# Nanobody design against deoxycytidylate deaminase

Target, a bilaterian deoxycytidylate deaminase (possibly a single domain of it): MASVGACIVNKFKRIVGLGYNGFPDNIPDNDDKLPWGKSSEKDADGNVQNKHLYVCHAEMNAIVNKLSVDITGCTMYTTLFPCNECAKLICQSRLGKVVYLKRKDEDDEGKNKAAENMFKMGGIQMV

Starting nanobody, numbered sequentially along the chain: QVQLQESGGGLVQAGGSLRLSCTVSGRTDNIYNMGWFRQAAGKGREFVAAMIWIVGFTYHTDSVKGRFTISKDSAKNTMYLQMNSLKPEDTAVYYCAHSNLIIEEDSVELYDNWGQGTQVTVSS

Predicted starting complex, target first:
């Protein structure tokens, strides 16, 4: 399984943040009733069973779970190019560089392009 | 205290494939880099591929991109190098290496634990 993971590394080459894709920590896990599928239909309670509504991305988790007070200028290594929402967090965290392994073949609703534009305008190096 | 053991080398015809393995012992966490380097006769060690172990982030030197794939099996504490479309110029002793630093760099100096090496010979 190719997991989606991200880490934040400081100028001394030490990890100061680490995250993987996953549901928020406070969501109960009894017998895997978690919505890992992708459905746009509402159930009887008005819920949409779509994993994208619930999953915290690796980049977000790395930033939220940072081990350092200040991650300004640090490098993020991530297995997948960040979506637009994670790009906002990366910009607001003032990271200096994002190194990614893969890009999706298709740009879902222009989200990757928006992330790219935010990094360029914010002076965040993409490699 | 980190110990690295390579295996999987051998003689192969050009165009063929080999998979190298490197088993890691002596670590109790997953916060390190692992790399593959190679040394042809009369030359220095050169970078082939590496991995940030805990997240599985990988990178390769340009000359092997598309032909070599680095991977791992965390349950076995084993790193792999799948080598496809082998060429005579891939002939070398292949070493696995370990660093406590989290790096994307290809510098031999940043790796301080090494295996004994395994010979790969690609005949034309």
């Amino acid at each position: 399984m190719a997991s989606v993971g991200a880490c934040i590394v400081n100028k001394f080459k030490r990890i100061v943040g680490l995250g993987y894709n996953g549901f928020p920590d406070n969501i109960p896990d009894n017998d895997d009733k978690l919505p890992w599928g992708k459905s746009s239909e509402k159930d009887a309670d008005g819920n949409v069973q779509n994993k994208h509504l619930y999953v915290c991305h690796a980049e977000m988790n790395a930033i939220v779970n940072k081990l350092s007070v200040d991650i300004t200028g640090c490098t993020m290594y991530t297995t997948l190019f960040p979506c637009n929402e994670c790009a906002k967090l990366i910009c607001q965290s003032r990271l200096g560089k994002v190194v990614y392994l893969k890009r999706k073949d298709e740009d879902d609703e222009g989200k990757n392009k928006a992330a790219e534009n935010m990094f360029k305008m914010g002076g965040i190096q993409m490699v | 205290q980190v110990q690295l053991q390579e295996s999987g080398g051998g003689l192969v015809q050009a165009g063929g494939s080999l998979r190298l393995s490197c088993t890691v012992s002596g670590r109790t966490d997953n916060i390190y880099n692992m790399g593959w380097f190679r040394q042809a006769a009369g030359k220095g060690r050169e970078f082939v591929a590496a991995m940030i172990w805990i997240v599985g982030f990988t990178y390769h030197t340009d000359s092997v991109k598309g032909r070599f794939t680095i991977s791992k099996d965390s349950a076995k504490n084993t790193m792999y190098l799948q080598m496809n479309s082998l060429k005579p110029e891939d002939t070398a002793v292949y070493y696995c290496a370990h660093s406590n630093l989290i790096i994307e760099e290809d510098s031999v100096e940043l790796y301080d634990n090494w295996g004994q090496g395994t010979q790969v010979t690609v005949s034309s």

All structures and outcomes here were computed predictions, and nothing was measured in the lab.

Round 1. I52V, in the binder's CDR2, plainly lowered predicted affinity. I52 had rested against Y77, on one of the target's strands, and with valine the complex could no longer be modelled reliably. Valine keeps the branched, nonpolar character of isoleucine but is one carbon shorter, so the position probably needed that extra reach to meet the ring. The starting design was retained.

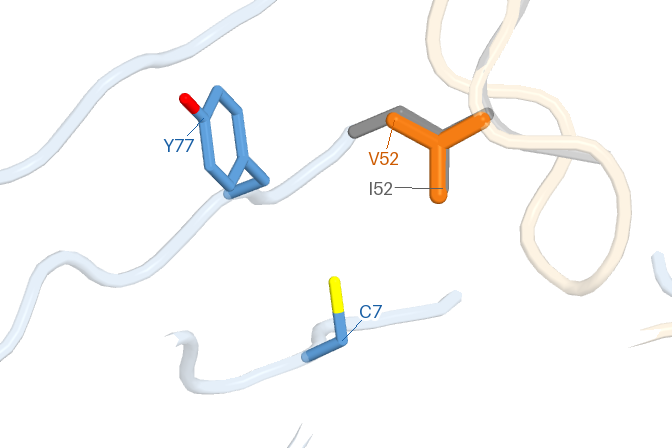
I52V near target C7 and Y77, with the old side chain in gray, the new one in orange and the target's residues in blue. In every panel, a dashed line is a polar contact in that particular model; the text goes by what most predictions agree on, which may be fewer bonds.

Round 2. The CDR2 replacement F57Y plainly underperformed in silico and was dropped. F57 had lain across a broad patch formed by the target's Y77, T78, V99, Y100 and L101, mostly strand residues. Tyrosine adds only a hydroxyl, yet it left the binder's placement uncertain. One reading is that the tip of the ring had no room for that group, or no hydrogen-bond partner to repay the cost of taking it out of water.

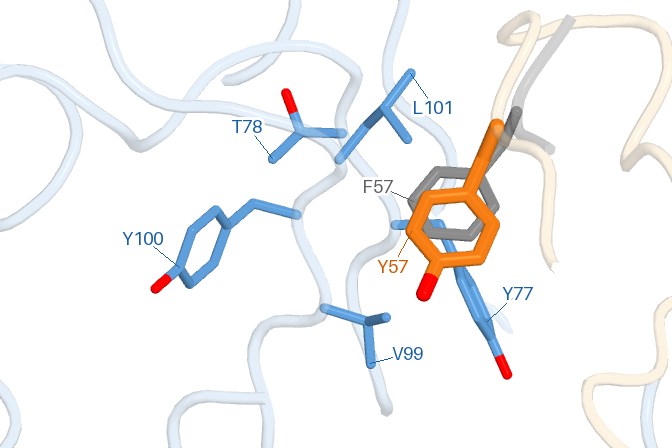
F57Y with target Y77, T78, V99, Y100 and L101.

Round 3. Predicted affinity fell plainly with T58R, the next position along CDR2. T58 had only grazed the target's L101, and the arginine variant gave no dependable model of the complex. So faint a contact did not explain the loss. Threonine favors an extended backbone and may have helped hold the neighboring F57 in place, which a long, charged side chain might do less well. T58 stayed.

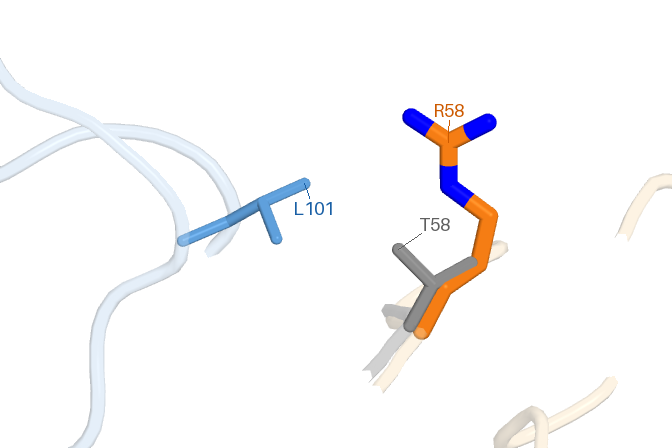
T58R beside target L101.

Round 4. E104Y, in CDR3, plainly outperformed the starting design in silico. The glutamate had packed against the target's Y77, hydrogen-bonded to it and formed a salt bridge with the target's K97. Tyrosine gave up both polar interactions and lay against Y77 and V99 instead. Nearby, the binder's I102 lost its contact with target I15, and I103 lost its contact with target K13. The salt bridge was evidently dispensable, as exposed ones often are because water competes for both charges. An aromatic ring was a reasonable match for this surface, although the contacts alone did not establish the source of the gain. The E104Y variant became the best design so far.

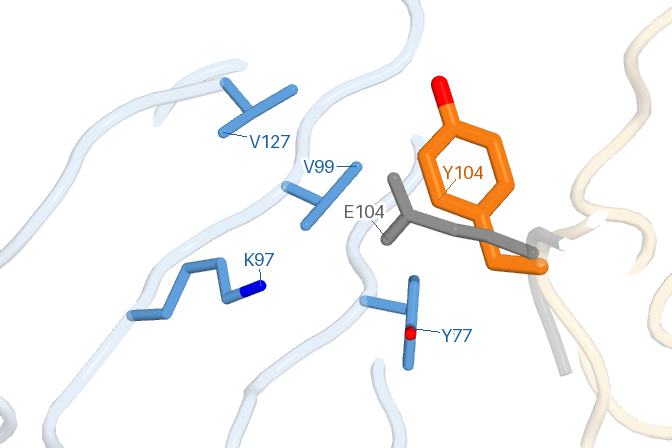
E104Y with target Y77, K97, V99 and V127.

Round 5. I102W, also in CDR3, was expected to reduce affinity sharply against the best design so far. I102 had sat against the target's V9 and Y77 while its backbone hydrogen-bonded to the backbone of target K13. With tryptophan, no convincing binding arrangement emerged. The large, rigid indole probably could not fit the space that isoleucine filled, and pushing the loop away would also have strained the backbone hydrogen bond, which depends on close alignment of the two chains. Isoleucine was kept.

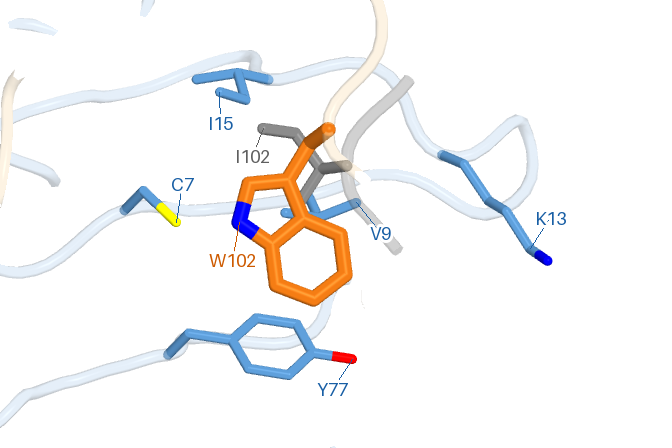
I102W among target C7, V9, K13, I15 and Y77.

Round 6. With L110H, later in CDR3, predicted affinity decreased steeply. L110 had leaned on K13, in a loop of the target, and the histidine variant could not be placed with confidence. Lysine has a long hydrocarbon stem that a leucine can cover, and a polar imidazole is less suited to that role. Leucine may also have supported the shape of CDR3 itself, which would better account for so large an effect. The replacement was discarded.

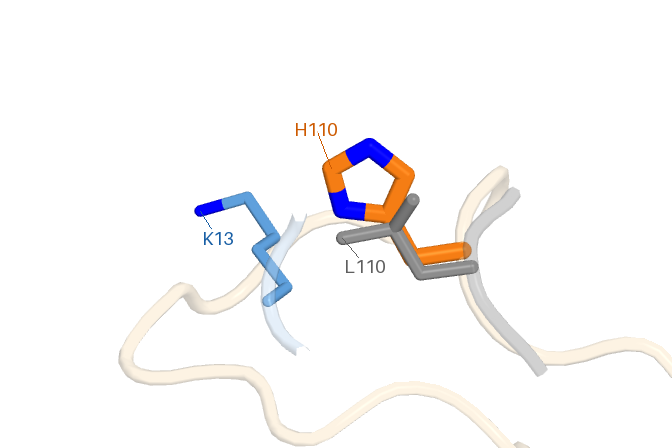
L110H next to target K13.

Round 7. I52T returned to CDR2 and underperformed the best design so far by a wide margin in silico. The packing of I52 against target Y77 gave way to a complex with no well-defined arrangement. Threonine is as short as the valine of round 1 and also carries a hydroxyl. Together, the two results suggested that this position needed a nonpolar side chain of sufficient length, and that branching near the backbone was not enough. I52 remained.

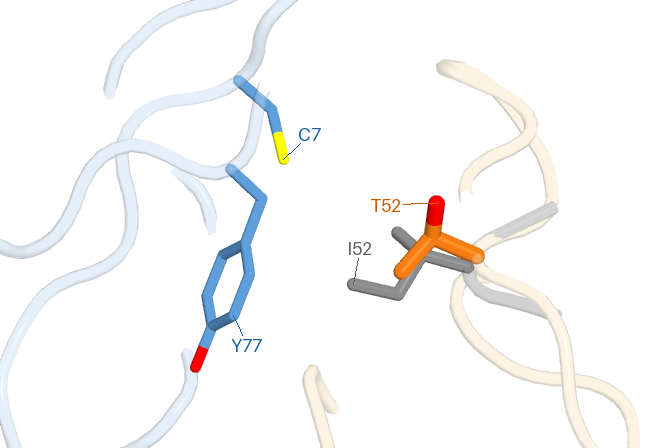
I52T laid onto the earlier design's pose, with target C7 and Y77.

Round 8. Predicted affinity dropped heavily when V55K was made in CDR2. V55 had nestled against the target's G5, A6 and C7, a stretch of strand whose small residues let a side chain approach closely. The lysine variant yielded no trustworthy model of binding. Lysine is much longer than valine, and its charge is costly to bury without an acidic partner, so both size and polarity probably counted against it. The best design so far was unchanged.

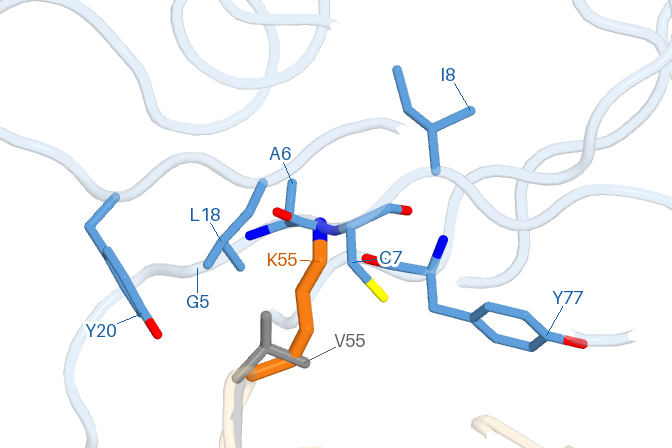
V55K laid onto the earlier design's pose, with target G5, A6, C7, I8, L18, Y20 and Y77.

Round 9. The CDR3 replacement L101Q was expected to reduce affinity by a large amount. The binder's L101 had packed against K13 and R14 in the target's loop, and with glutamine the docking became uncertain. Although both target residues are positively charged, their side chains offer nonpolar surface below the charged tips. Leucine probably made use of that surface in a way that a flexible, polar amide could not. Glutamine was not carried forward.

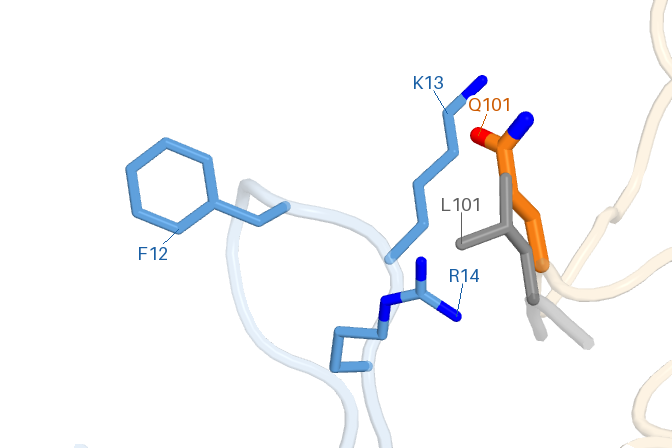
L101Q with target F12, K13 and R14.

Round 10. V55I, in CDR2, brought a plain rise in predicted affinity. Isoleucine kept the contacts that valine had made with the target's G5, A6 and C7 and also reached target Y77. The added carbon appeared to fill spare room while keeping the side chain branched and nonpolar. Set beside the lysine of round 8, this suggested that the site welcomed a little more bulk, provided it was compact hydrocarbon. The design carrying E104Y/V55I became the best design so far.

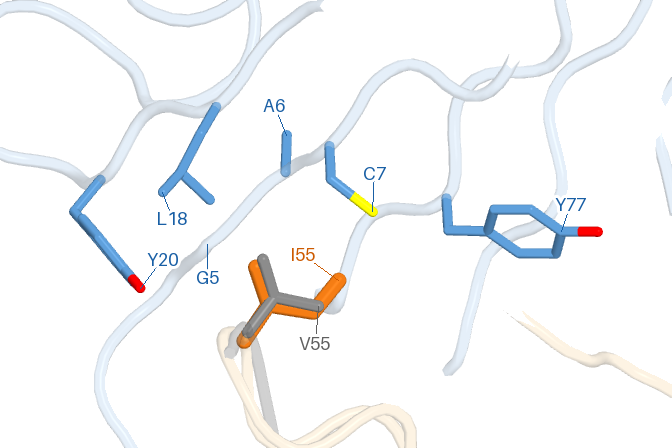
V55I with target G5, A6, C7, L18, Y20 and Y77.

Round 11. I103L, in CDR3, plainly outperformed the best design so far in silico. I103 had been left without a consistent target contact since round 4, whereas leucine packed against target K13. The binder's Y104 also gained a contact with target V127. Leucine has the same atoms as isoleucine but branches farther from the backbone, so the benefit probably came from shape, through better reach toward the lysine or a small adjustment of the loop. The replacement was kept, making E104Y/V55I/I103L the best design so far.

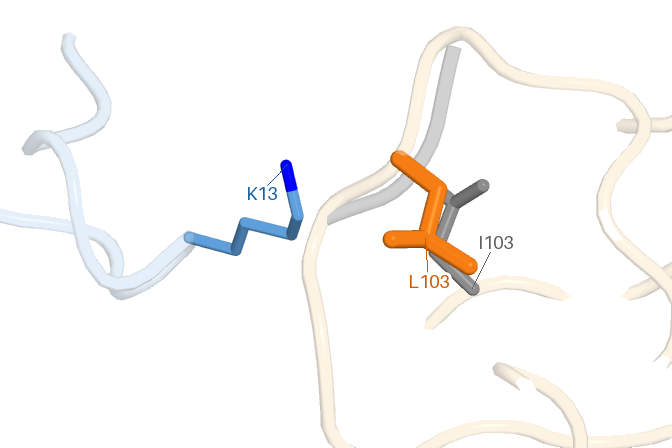
I103L beside target K13.

Round 12. Y104D, in CDR3, left predicted affinity essentially unchanged. Y104 had covered the target's Y77, V99 and V127, while aspartate only brushed Y77. Elsewhere, the binder's I102 regained its contact with target I15, which may have offset some of the lost packing. The result qualified round 4: in this design the aromatic ring was not essential, and a negative charge was tolerated. The earlier gain may therefore have owed something to removing a constraint imposed by glutamate, although the two rounds began from different designs. With no advantage to aspartate, Y104 was retained.

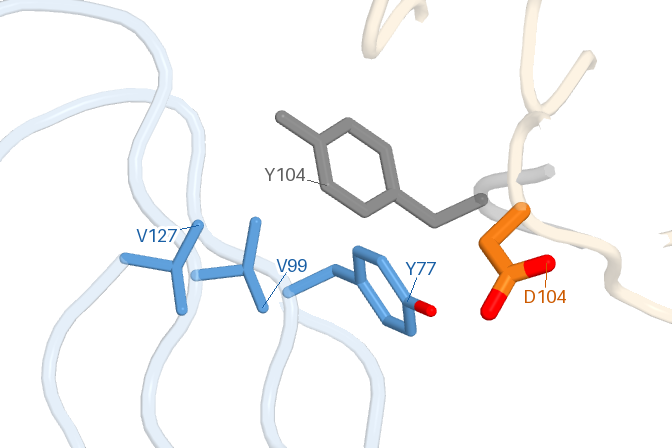
Y104D with target Y77, V99 and V127.

Round 13. Predicted affinity fell sharply with L110V in CDR3. By this stage L110 made only marginal contact with target K13, and valine had no lasting contact with the target at all. Other parts of CDR3 changed too: L101 lost target R14 and L103 lost target K13, while I102 picked up target I15 and Y104 formed a backbone hydrogen bond to target Y77. These shifts suggested that L110 mattered mainly by positioning the loop. Since both polar histidine and smaller, nonpolar valine did badly, the size and shape of leucine seemed important, and it stayed.

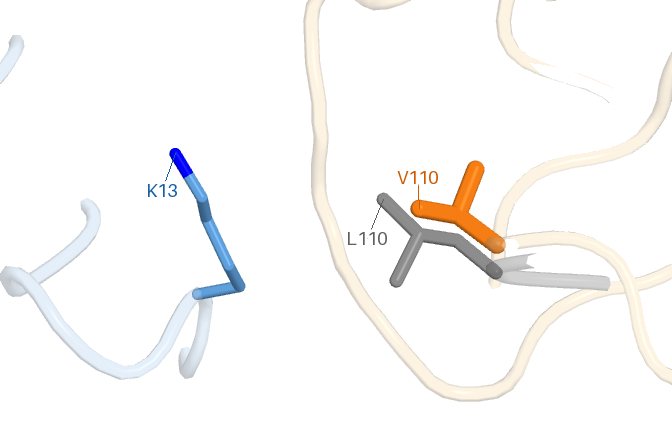
L110V near target K13.

Round 14. G56P, in CDR2, plainly underperformed the best design so far in silico. Glycine had just skimmed the target's L101, and proline made a similarly faint contact with target T79. The losses appeared elsewhere, as the binder's I55 no longer packed against target Y20 and Y104 no longer reached target V127. Glycine can adopt backbone angles that proline's ring forbids, so the replacement probably distorted the turn between I55 and F57. G56 was kept.

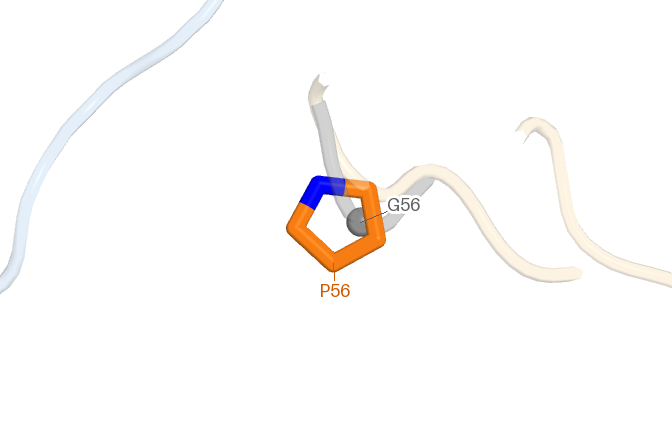
G56P, with no target residue close enough to be drawn.

Round 15. I55T, in CDR2, caused a large decrease in predicted affinity and was not adopted. I55 had been in contact with the target's G5, A6, C7, Y20 and Y77, but the threonine variant had no reliable placement on the target. Threonine is about the size of the original valine, which had supported a bound model, so its hydroxyl was a likelier cause than lost volume alone. This agreed with the lysine result in pointing to a site that disfavored polar groups.

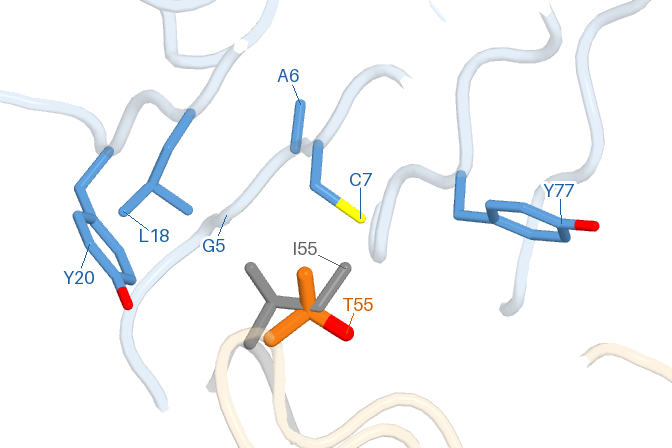
I55T laid onto the earlier design's pose, with target G5, A6, C7, L18, Y20 and Y77.

The best design overall came from round 11 and carried V55I/I103L/Y104 in place of the starting V55, I103 and E104. Its predicted affinity was far above that of the starting design, though the modelled interface was only moderately certain.

Final sequence: QVQLQESGGGLVQAGGSLRLSCTVSGRTDNIYNMGWFRQAAGKGREFVAAMIWIIGFTYHTDSVKGRFTISKDSAKNTMYLQMNSLKPEDTAVYYCAHSNLILYEDSVELYDNWGQGTQVTVSS

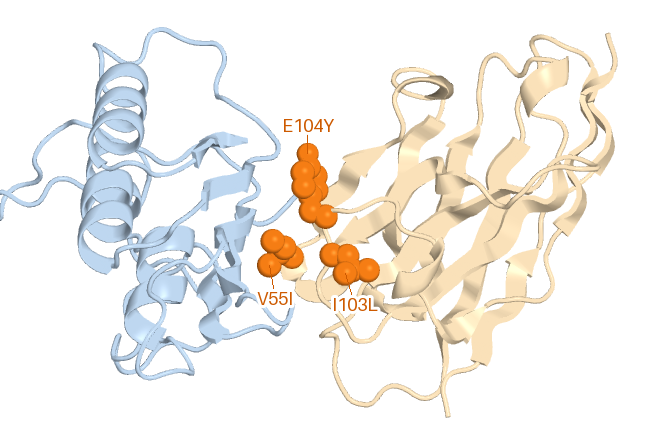
The whole final complex, with the target in pale blue, the binder in pale orange and the side chains that differ from the start as orange spheres.

Against this target, the predictions favored closely fitted nonpolar side chains on the strands around Y77. In the binder's CDR2, that meant isoleucine at 52 against Y77, isoleucine at 55 over the target's G5 to C7, and phenylalanine at 57 on the patch around V99. Glycine at 56 and threonine at 58 were worth keeping despite their slight contact with the target.

In CDR3, the predictions favored leucines at 101 and 103 against the target's K13 loop, isoleucine at 102 with its backbone hydrogen bond to K13, and leucine at 110, probably as support for the loop. Position 104 was more permissive: tyrosine improved on glutamate, but aspartate later did about as well as tyrosine. The final model also had the binder's I31 on target I15, I54 on L18 with a backbone hydrogen bond to Y20, and E105 in a salt bridge with K13, though none of these positions was varied. The changes to avoid, on these predictions, were polar or charged groups at 52, 55, 57, 101 and 110, smaller side chains at 52 and 110, a bulky ring at 102, proline at 56 and arginine at 58.